The starting design was a 63-residue minibinder that laid two helices and an N-terminal loop against a mostly helical surface of its target, Plasmodium Mediator of RNA polymerase II transcription subunit 31.

Target sequence: MENKTTDEINEEENKKLLILHKNFKESSFENRLRFECELEFVQSLSNIEYIKYLYENKYFDDKKFLNYLKYLNYWRSKPYIFYIHFPICLYVLEILNDNKVHEYFRNSTSFNNFIYYLKLHWLYFSYQT

Starting design: MKFKFKKDLNMTKKEAIAELQKLPEQHGEVVEQIEEKSTEELQQKQYELLGQIAEVLIFYVFN

In silico complex, binder last:
Amino acid sequence: MENKTTDEINEEENKKLLILHKNFKESSFENRLRFECELEFVQSLSNIEYIKYLYENKYFDDKKFLNYLKYLNYWRSKPYIFYIHFPICLYVLEILNDNKVHEYFRNSTSFNNFIYYLKLHWLYFSYQT
Amino acid sequence: MKFKFKKDLNMTKKEAIAELQKLPEQHGEVVEQIEEKSTEELQQKQYELLGQIAEVLIFYVFN
């Protein structure tokens, strides 16, 4: 009988992940706090109304915010991807990191088409799960 | 028209860590209220909290 459960494996990986992803001098506590806050933000990108809020408030015109989205790309790779509950947020993250997308979104019709596509995509994911 | 963070974040690393502890708790409280009854005001408050978390993380990560 398999003695290692999925929970036991994830606990070992979680401990390793918290230590391994350090981009600065931080304690284990600070590392966990950053990890949890970043995960919360990345998953918020699954909220289509929040994407509209970011657009309306010109977040996509802020170079610091765009650099932050670029930094968050590490959540799209193993092992951090395993913590993602809403995979559509990683698709959104990928799109928002496309250099041409900032220019594309200057046209509000183009942005609204993107939002419409996300709503369709989200509907399909909901039926498949 | 250009986005500008509402708070000019000139803080220490210790202050940023304190905010990263506090803001997610406030966000969780708002999310619970939205689950009971979603209103436009509560959704706006949620988005503002997420923006504040992002502002503090941007400072923390890049400074």
């Amino acid at each position: 009988m398999e003695n290692k459960t999925t929970d036991e494996i994830n606990e070992e990986e979680n401990k390793k992940l918290l230590i391994l992803h350090k981009n600065f001098k931080e304690s284990s506590f600070e590392n966990r706090l950053r990890f949890e806050c970043e995960l919360e933000f990345v998953q918020s990108l699954s909220n289509i109304e929040y994407i509209k809020y970011l657009y309306e408030n010109k977040y996509f015109d802020d170079k610091k915010f765009l650099n932050y989205l670029k930094y968050l790309n590490y959540w799209r790779s193993k092992p951090y991807i395993f913590y993602i509950h809403f995979p559509i947020c990683l698709y959104v993250l990928e799109i928002l990191n496309d250099n041409k997308v900032h220019e594309y979104f200057r046209n509000s019709t183009s942005f609204n088409n993107f939002i419409y596509y996300l709503k369709l995509h989200w509907l399909y994911f909901s039926y498949q799960t | 028209m250009k986005f500008k963070f509402k708070k000019d974040l000139n803080m220490t690393k210790k202050e940023a860590i304190a905010e990263l502890q506090k803001l997610p708790e406030q966000h969780g409280e708002v999310v619970e209220q939205i689950e009971e009854k979603s209103t436009e005001e509560l959704q706006q408050k949620q988005y503002e909290l997420l923006g504040q978390i992002a502002e503090v993380l941007i400072f923390y990560v890049f400074n």

The binder's first helix placed I17, L20 and Q21 along target F29, E30, L33 and C37, and its H27 hydrogen-bonded to target E40. The second helix presented a largely nonpolar face, from Y47 to F62, to a surface rich in aromatic rings, among them target F41, Y50, F65 and Y68. All structures and binding effects were computed rather than measured, with each design judged by a model's score for its interface. The starting design served as the first running best.

The first design, E48K, reversed the charge of a second-helix residue that only grazed target Y53. Predicted binding was essentially unchanged. The lysine grazed the same ring, suggesting that charge mattered little here, and new contacts from binder F5 to target Y59 and F65 brought no evident benefit.

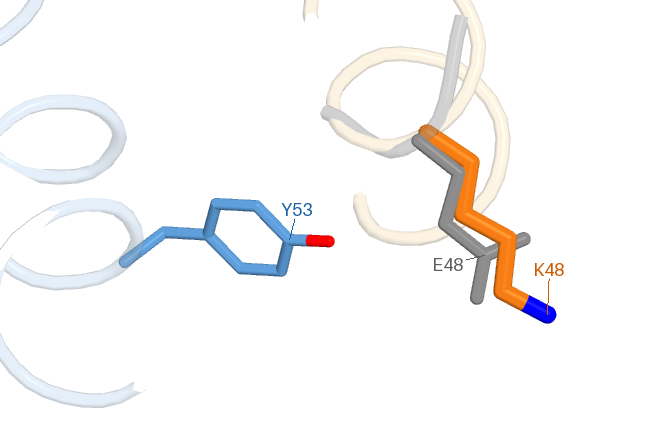
E48K is shown beside target Y53, with the old side chain gray, the new one orange and target residues blue. Throughout, dashed lines are the polar contacts of just the one model drawn; a bond that most other predictions lack is treated as absent in the text.

L20A/I58W altered both helices. Binder L20 had rested on target L33 and C37, and I58 on target K64, F65 and Y68. Predicted binding was greatly reduced, and the binder could not be placed reliably. Alanine may have removed needed packing, or tryptophan may have been too bulky, but the two effects could not be separated.

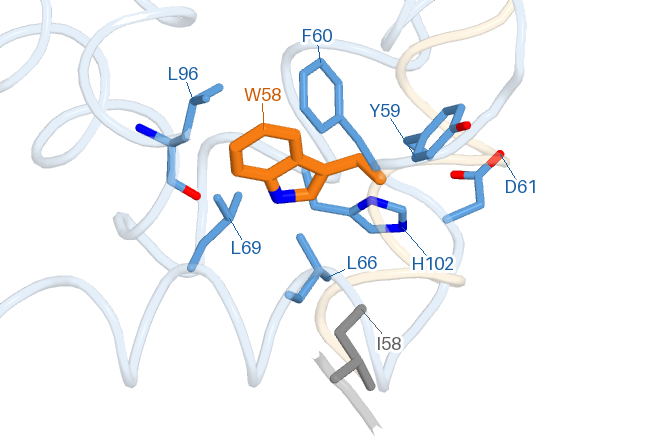
I58W is overlaid on the earlier pose, with target residues including Y59, F60, L66 and L69.

Y47N replaced a second-helix ring that lay against target E49, Y50 and Y53. By the score, the design was level with the running best. Asparagine still reached both target tyrosines, so the large ring and its contact with target E49 appeared dispensable.

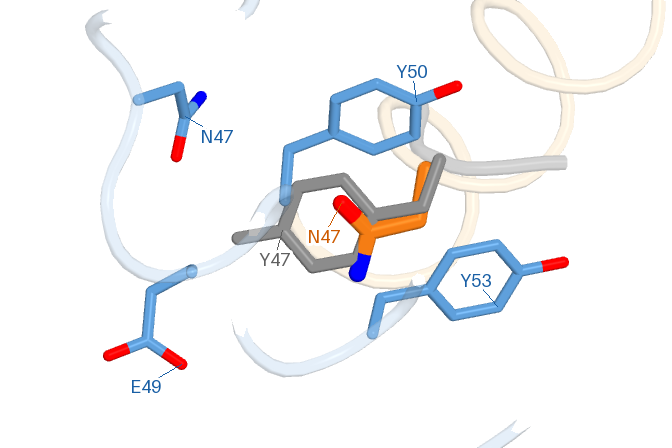
Y47N is shown with target N47, E49, Y50 and Y53.

F3Y/L20K added a hydroxyl to a loop residue touching target Y59 and D62, and put a charge where leucine had met target L33 and C37. The design was far inferior by the score, with no dependable bound structure. Both designs lacking L20 had now fared badly, hinting that this site needed a sizeable nonpolar side chain, although each carried a second replacement.

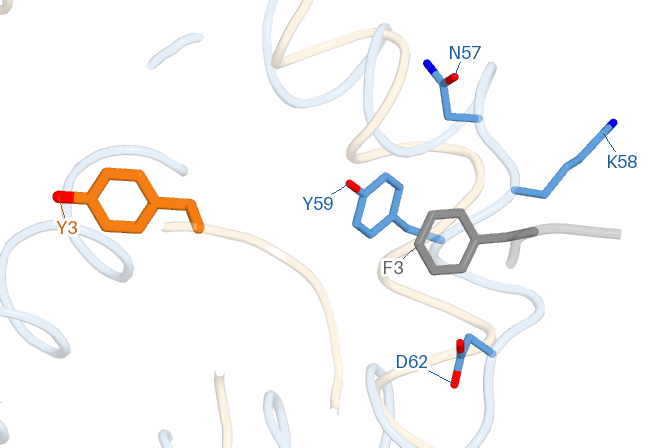
F3Y is overlaid on the earlier pose, with target N57, K58, Y59 and D62.

F3L changed the same loop position alone, exchanging the ring beside target Y59 and D62 for an aliphatic side chain. Predicted binding stayed about the same. Leucine made no lasting target contact, and binder L20 lost touch with target L33. The contacts of F3 therefore seemed to contribute little.

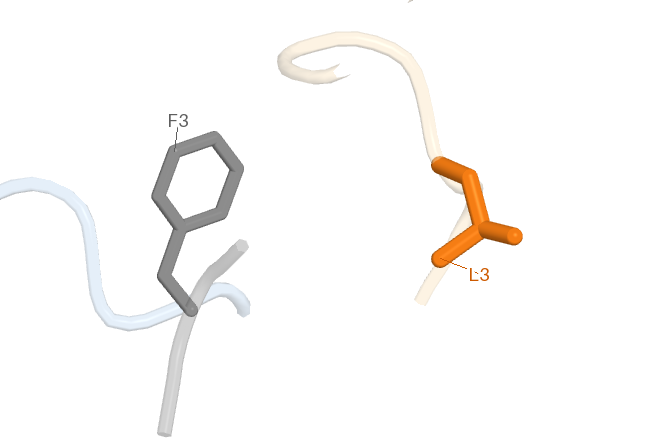
F3L is shown with the old binder overlaid on the new pose and no target residue close enough to draw.

F62A trimmed a ring near the end of the second helix that had leaned on target N67 and Y68. This replacement reduced predicted binding. Alanine kept no steady hold on the target, and the likely cost was the lost burial of phenylalanine against the ring of target Y68.

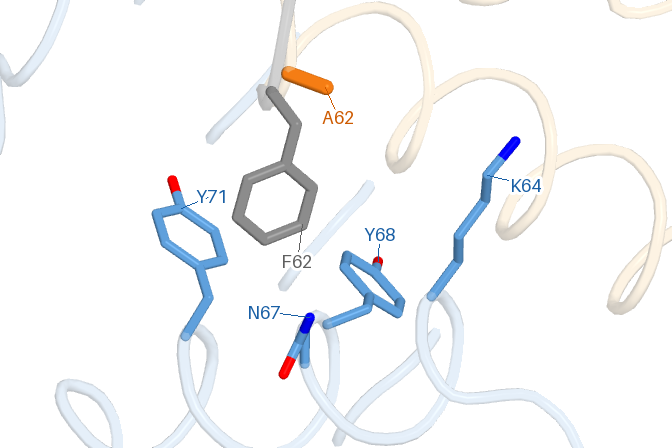
F62A is shown with target K64, N67, Y68 and Y71.

F3Q put a polar amide in place of the loop ring next to target Y59 and D62. There was no appreciable change in predicted binding. Glutamine only brushed target D62, but binder K4 and F5 met target Y59, and the K4 backbone hydrogen-bonded to target D62. The loop could apparently settle in more than one way, perhaps offsetting some packing lost along both helices.

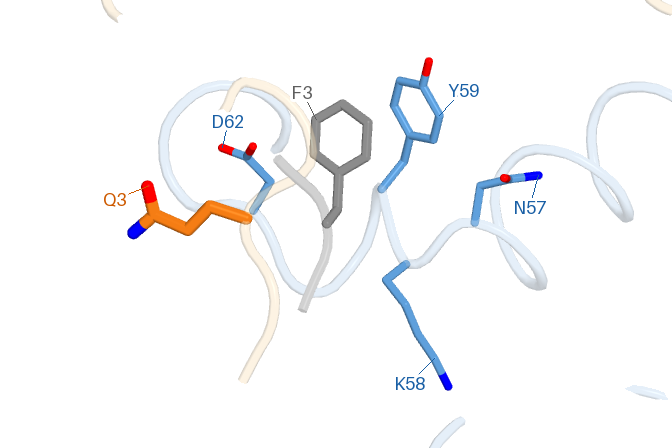
F3Q is shown with target N57, K58, Y59 and D62.

Y60R replaced a second-helix tyrosine that hydrogen-bonded to target E26 and lay against target R34. Predicted binding was sharply reduced, and no trustworthy placement emerged. Although arginine could in principle pair with the glutamate, it would also bring a positive charge near target R34. A neutral ring with a hydroxyl probably suited both neighbours better.

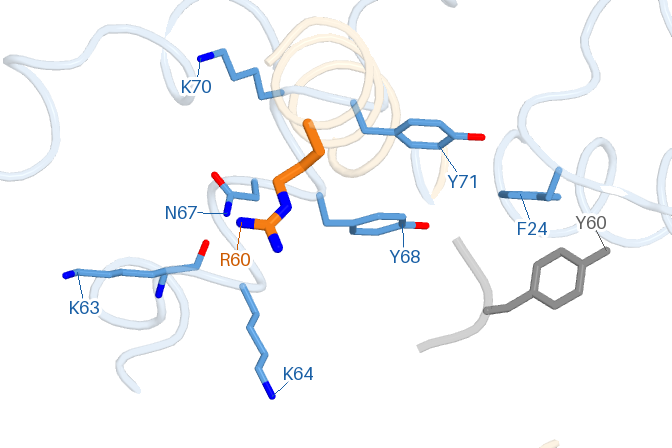
Y60R is overlaid on the earlier pose, with target residues including F24, N67, Y68 and Y71.

In I17Y/L50I, the first-helix isoleucine had touched target E30 and L33, and the second-helix leucine target S44 and Y50. The pair proved much inferior by the score. Y17 kept only target E30, whereas I50 retained the leucine's partners and added target F41. These modest shifts did not explain so large a loss, and neither replacement could be singled out.

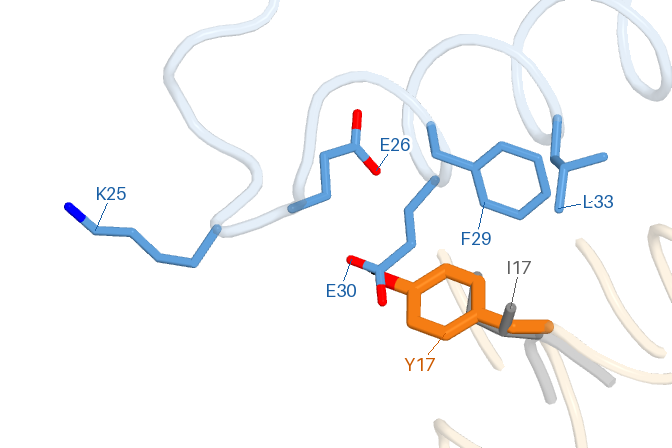
I17Y is shown with target K25, E26, F29, E30 and L33.

L57N placed an amide on the second helix where leucine had nestled among target C37, E38 and Y68. A large reduction in predicted binding followed, and the binder's position became uncertain. Asparagine is near leucine in size, so the probable penalty was burying a polar group without suitable hydrogen-bond partners. The starting design was still the running best.

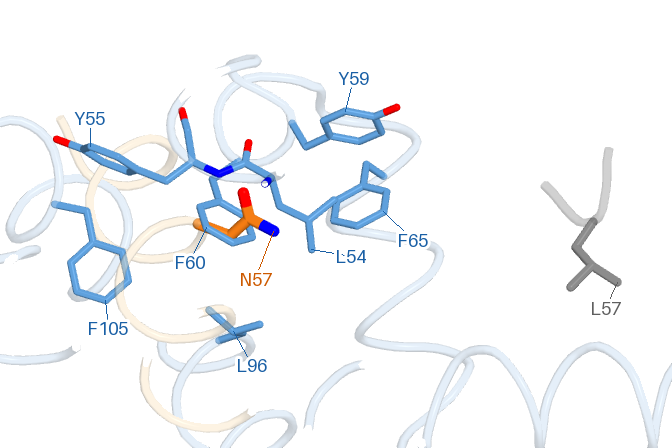
L57N is overlaid on the earlier pose, with target residues including L54, Y59, F60 and F65.

K6R/L57V exchanged a loop lysine that had no regular target partner and shortened the same leucine at target C37, E38 and Y68. Predicted binding was improved, and both replacements entered the running best. R6 remained free, while V57 kept target E38 and Y68. Binder I53 now met target C37 and Y60 lay closer against target E26, although contacts with target L33 and S44 were lost elsewhere. A smaller but still nonpolar residue may have let the helix seat better, though valine was not tested alone.

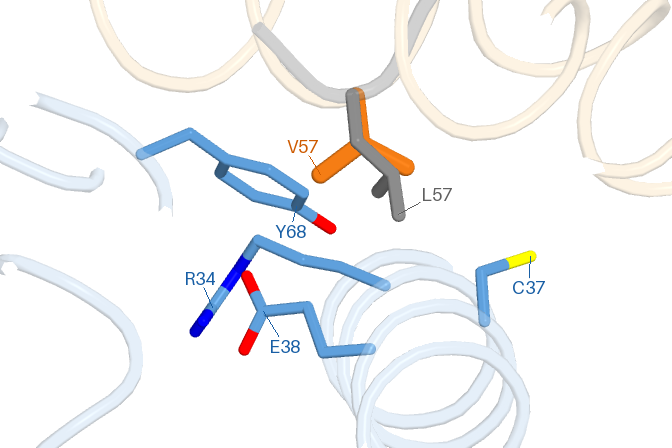
L57V is shown with target R34, C37, E38 and Y68.

F5Y/Y47I changed a loop ring resting on target D62 and the helical tyrosine beside target E49, Y50 and Y53. Against the new running best, predicted binding was greatly reduced. I47 kept the same partners, Y5 shifted to target Y59, and binder F3 and I53 lost target Y59 and C37, respectively. The earlier tolerance of Y47N cast some suspicion on F5Y, but a β-branched isoleucine could also have disturbed the helix.

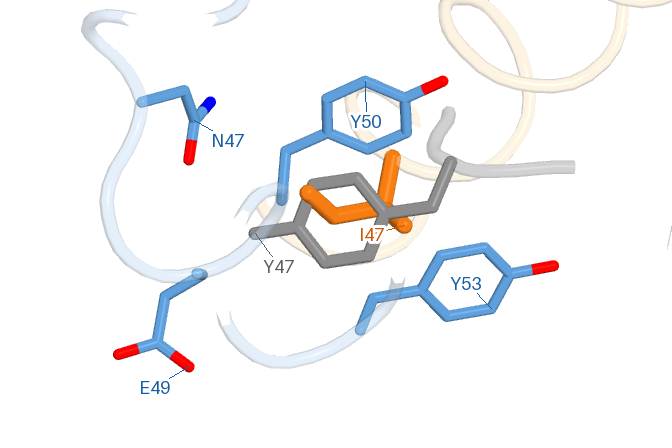
Y47I is shown with target N47, E49, Y50 and Y53.

P24K replaced a first-helix proline that scarcely reached target C37. The design was superior by the score and became the running best. Lysine lay along target L33 and E36 and formed a salt bridge with that glutamate, while binder I17 and L20 regained target L33. The gain plausibly came from a long side chain offering both packing and a complementary charge. Removing proline, which lacks a backbone amide hydrogen, may also have steadied the helix.

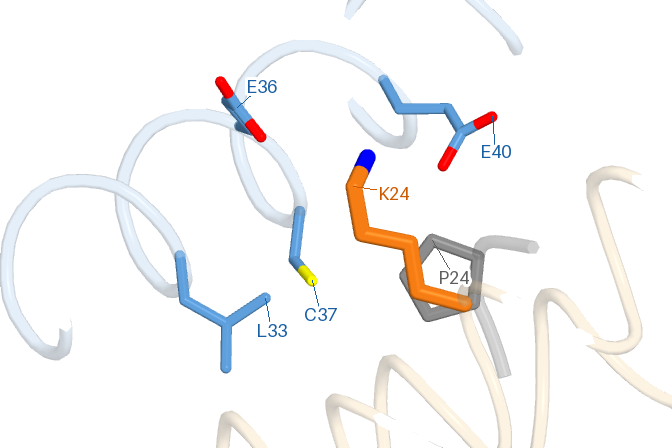
P24K is shown with target L33, E36, C37 and E40.

G51A/V61Y enlarged two second-helix residues, a glycine in glancing contact with target Y50 and Y59 and a valine resting on target Y71. Predicted binding was about unchanged, and neither replacement was kept. A51 touched target Y59 and made a backbone hydrogen bond to target Y50. Y61 met target F24 and R34 and hydrogen-bonded to target E26 and the backbone of target E30. However, binder Y60 lost its own bond to target E26, and I58 left target K64, so gains and losses may have cancelled.

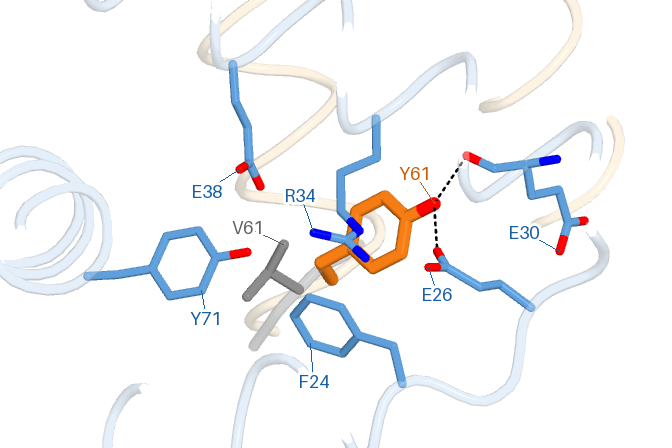
V61Y is shown with target F24, E26, E30, R34, E38 and Y71.

G51S gave a small polar side chain to that same glycine near target Y50 and Y59. This improved predicted binding, and the serine was carried forward. Like alanine, it touched target Y59 and bonded through its backbone to target Y50, but its hydroxyl made a further hydrogen bond to that tyrosine. Binder E55 and I58 also gained contact with target Y59 and F65, respectively. Serine probably filled a small gap while satisfying a polar partner.

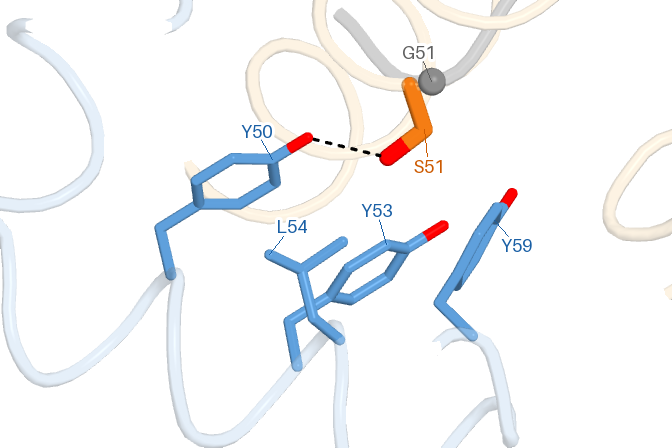
G51S is shown with target Y50, Y53, L54 and Y59.

A54L enlarged an alanine on the second helix that sat against target F41. The score did not distinguish the design from the running best, so alanine stayed. Leucine additionally reached target Y59, F65 and Y68, but the backbone hydrogen bond of binder S51 disappeared, as did the packing of H27 on target E40 and F62 on target Y71. The extra bulk seemed to fit only at the expense of other contacts.

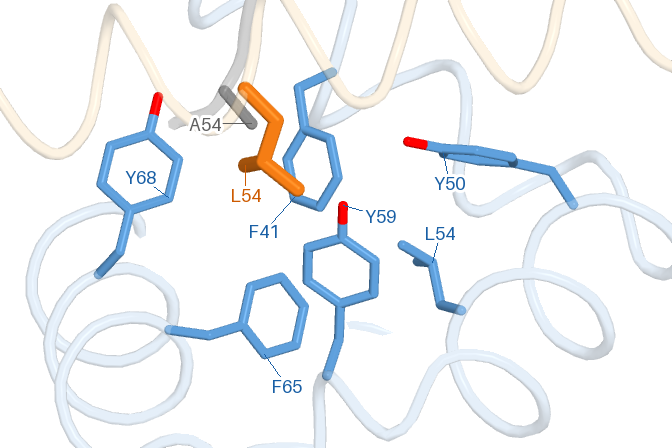
A54L is shown with target F41, Y50, L54, Y59, F65 and Y68.

R6W put a large ring in the loop, where arginine had made no persistent target contact. Predicted binding remained much the same, and the replacement was not adopted. Tryptophan lay against target D62 and K64, charged residues that probably offered little hydrophobic burial. Since arginine proved dispensable, the result also pointed indirectly to L57V as the source of the earlier paired gain.

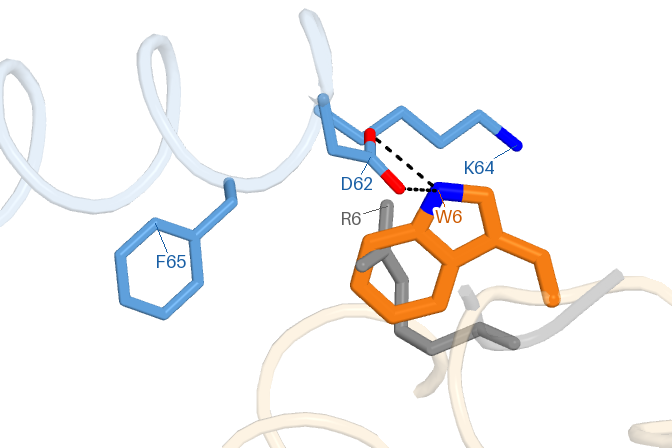
R6W is shown with target D62, K64 and F65.

The best design overall carried K6R/P24K/G51S/L57V. Its predicted binding was greatly improved over the start, and its interface was modelled with confidence.

Final design: MKFKFRKDLNMTKKEAIAELQKLKEQHGEVVEQIEEKSTEELQQKQYELLSQIAEVVIFYVFN

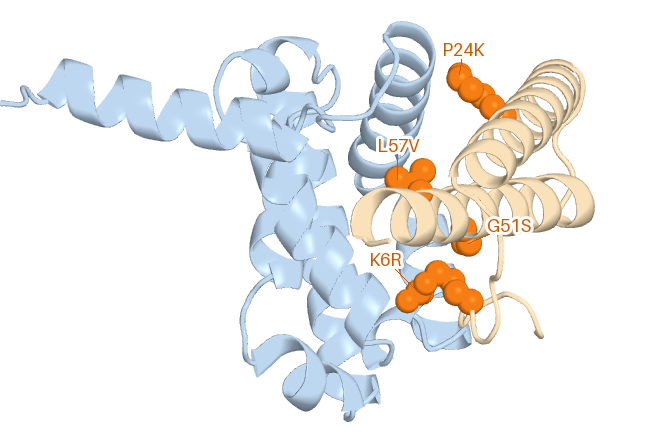
The final complex is shown with the target pale blue, the binder pale orange and side chains that differ from the start as orange spheres.

For this target, the predictions favored a second helix with a nonpolar face against target F41, F65, Y68 and Y71, supplied by binder A54, V57, I58, V61 and F62. Position 57 was best served by a compact hydrophobic residue, position 62 by a ring rather than alanine, and position 60 by a tyrosine spanning target E26 and R34. Two polar additions were also favored: serine at binder position 51, bonded to target Y50, and lysine at position 24, paired with target E36. Keeping aliphatic I17 and L20 against target L33 appeared prudent, although the evidence there, as for I58, came only from paired replacements.

The predictions disfavored asparagine at binder position 57, arginine at 60 and truncation at 62. They were largely indifferent to the single replacements tried at positions 3, 6, 47 and 48, and they gave no net reward for added bulk that gained contacts in one place while giving them up in another.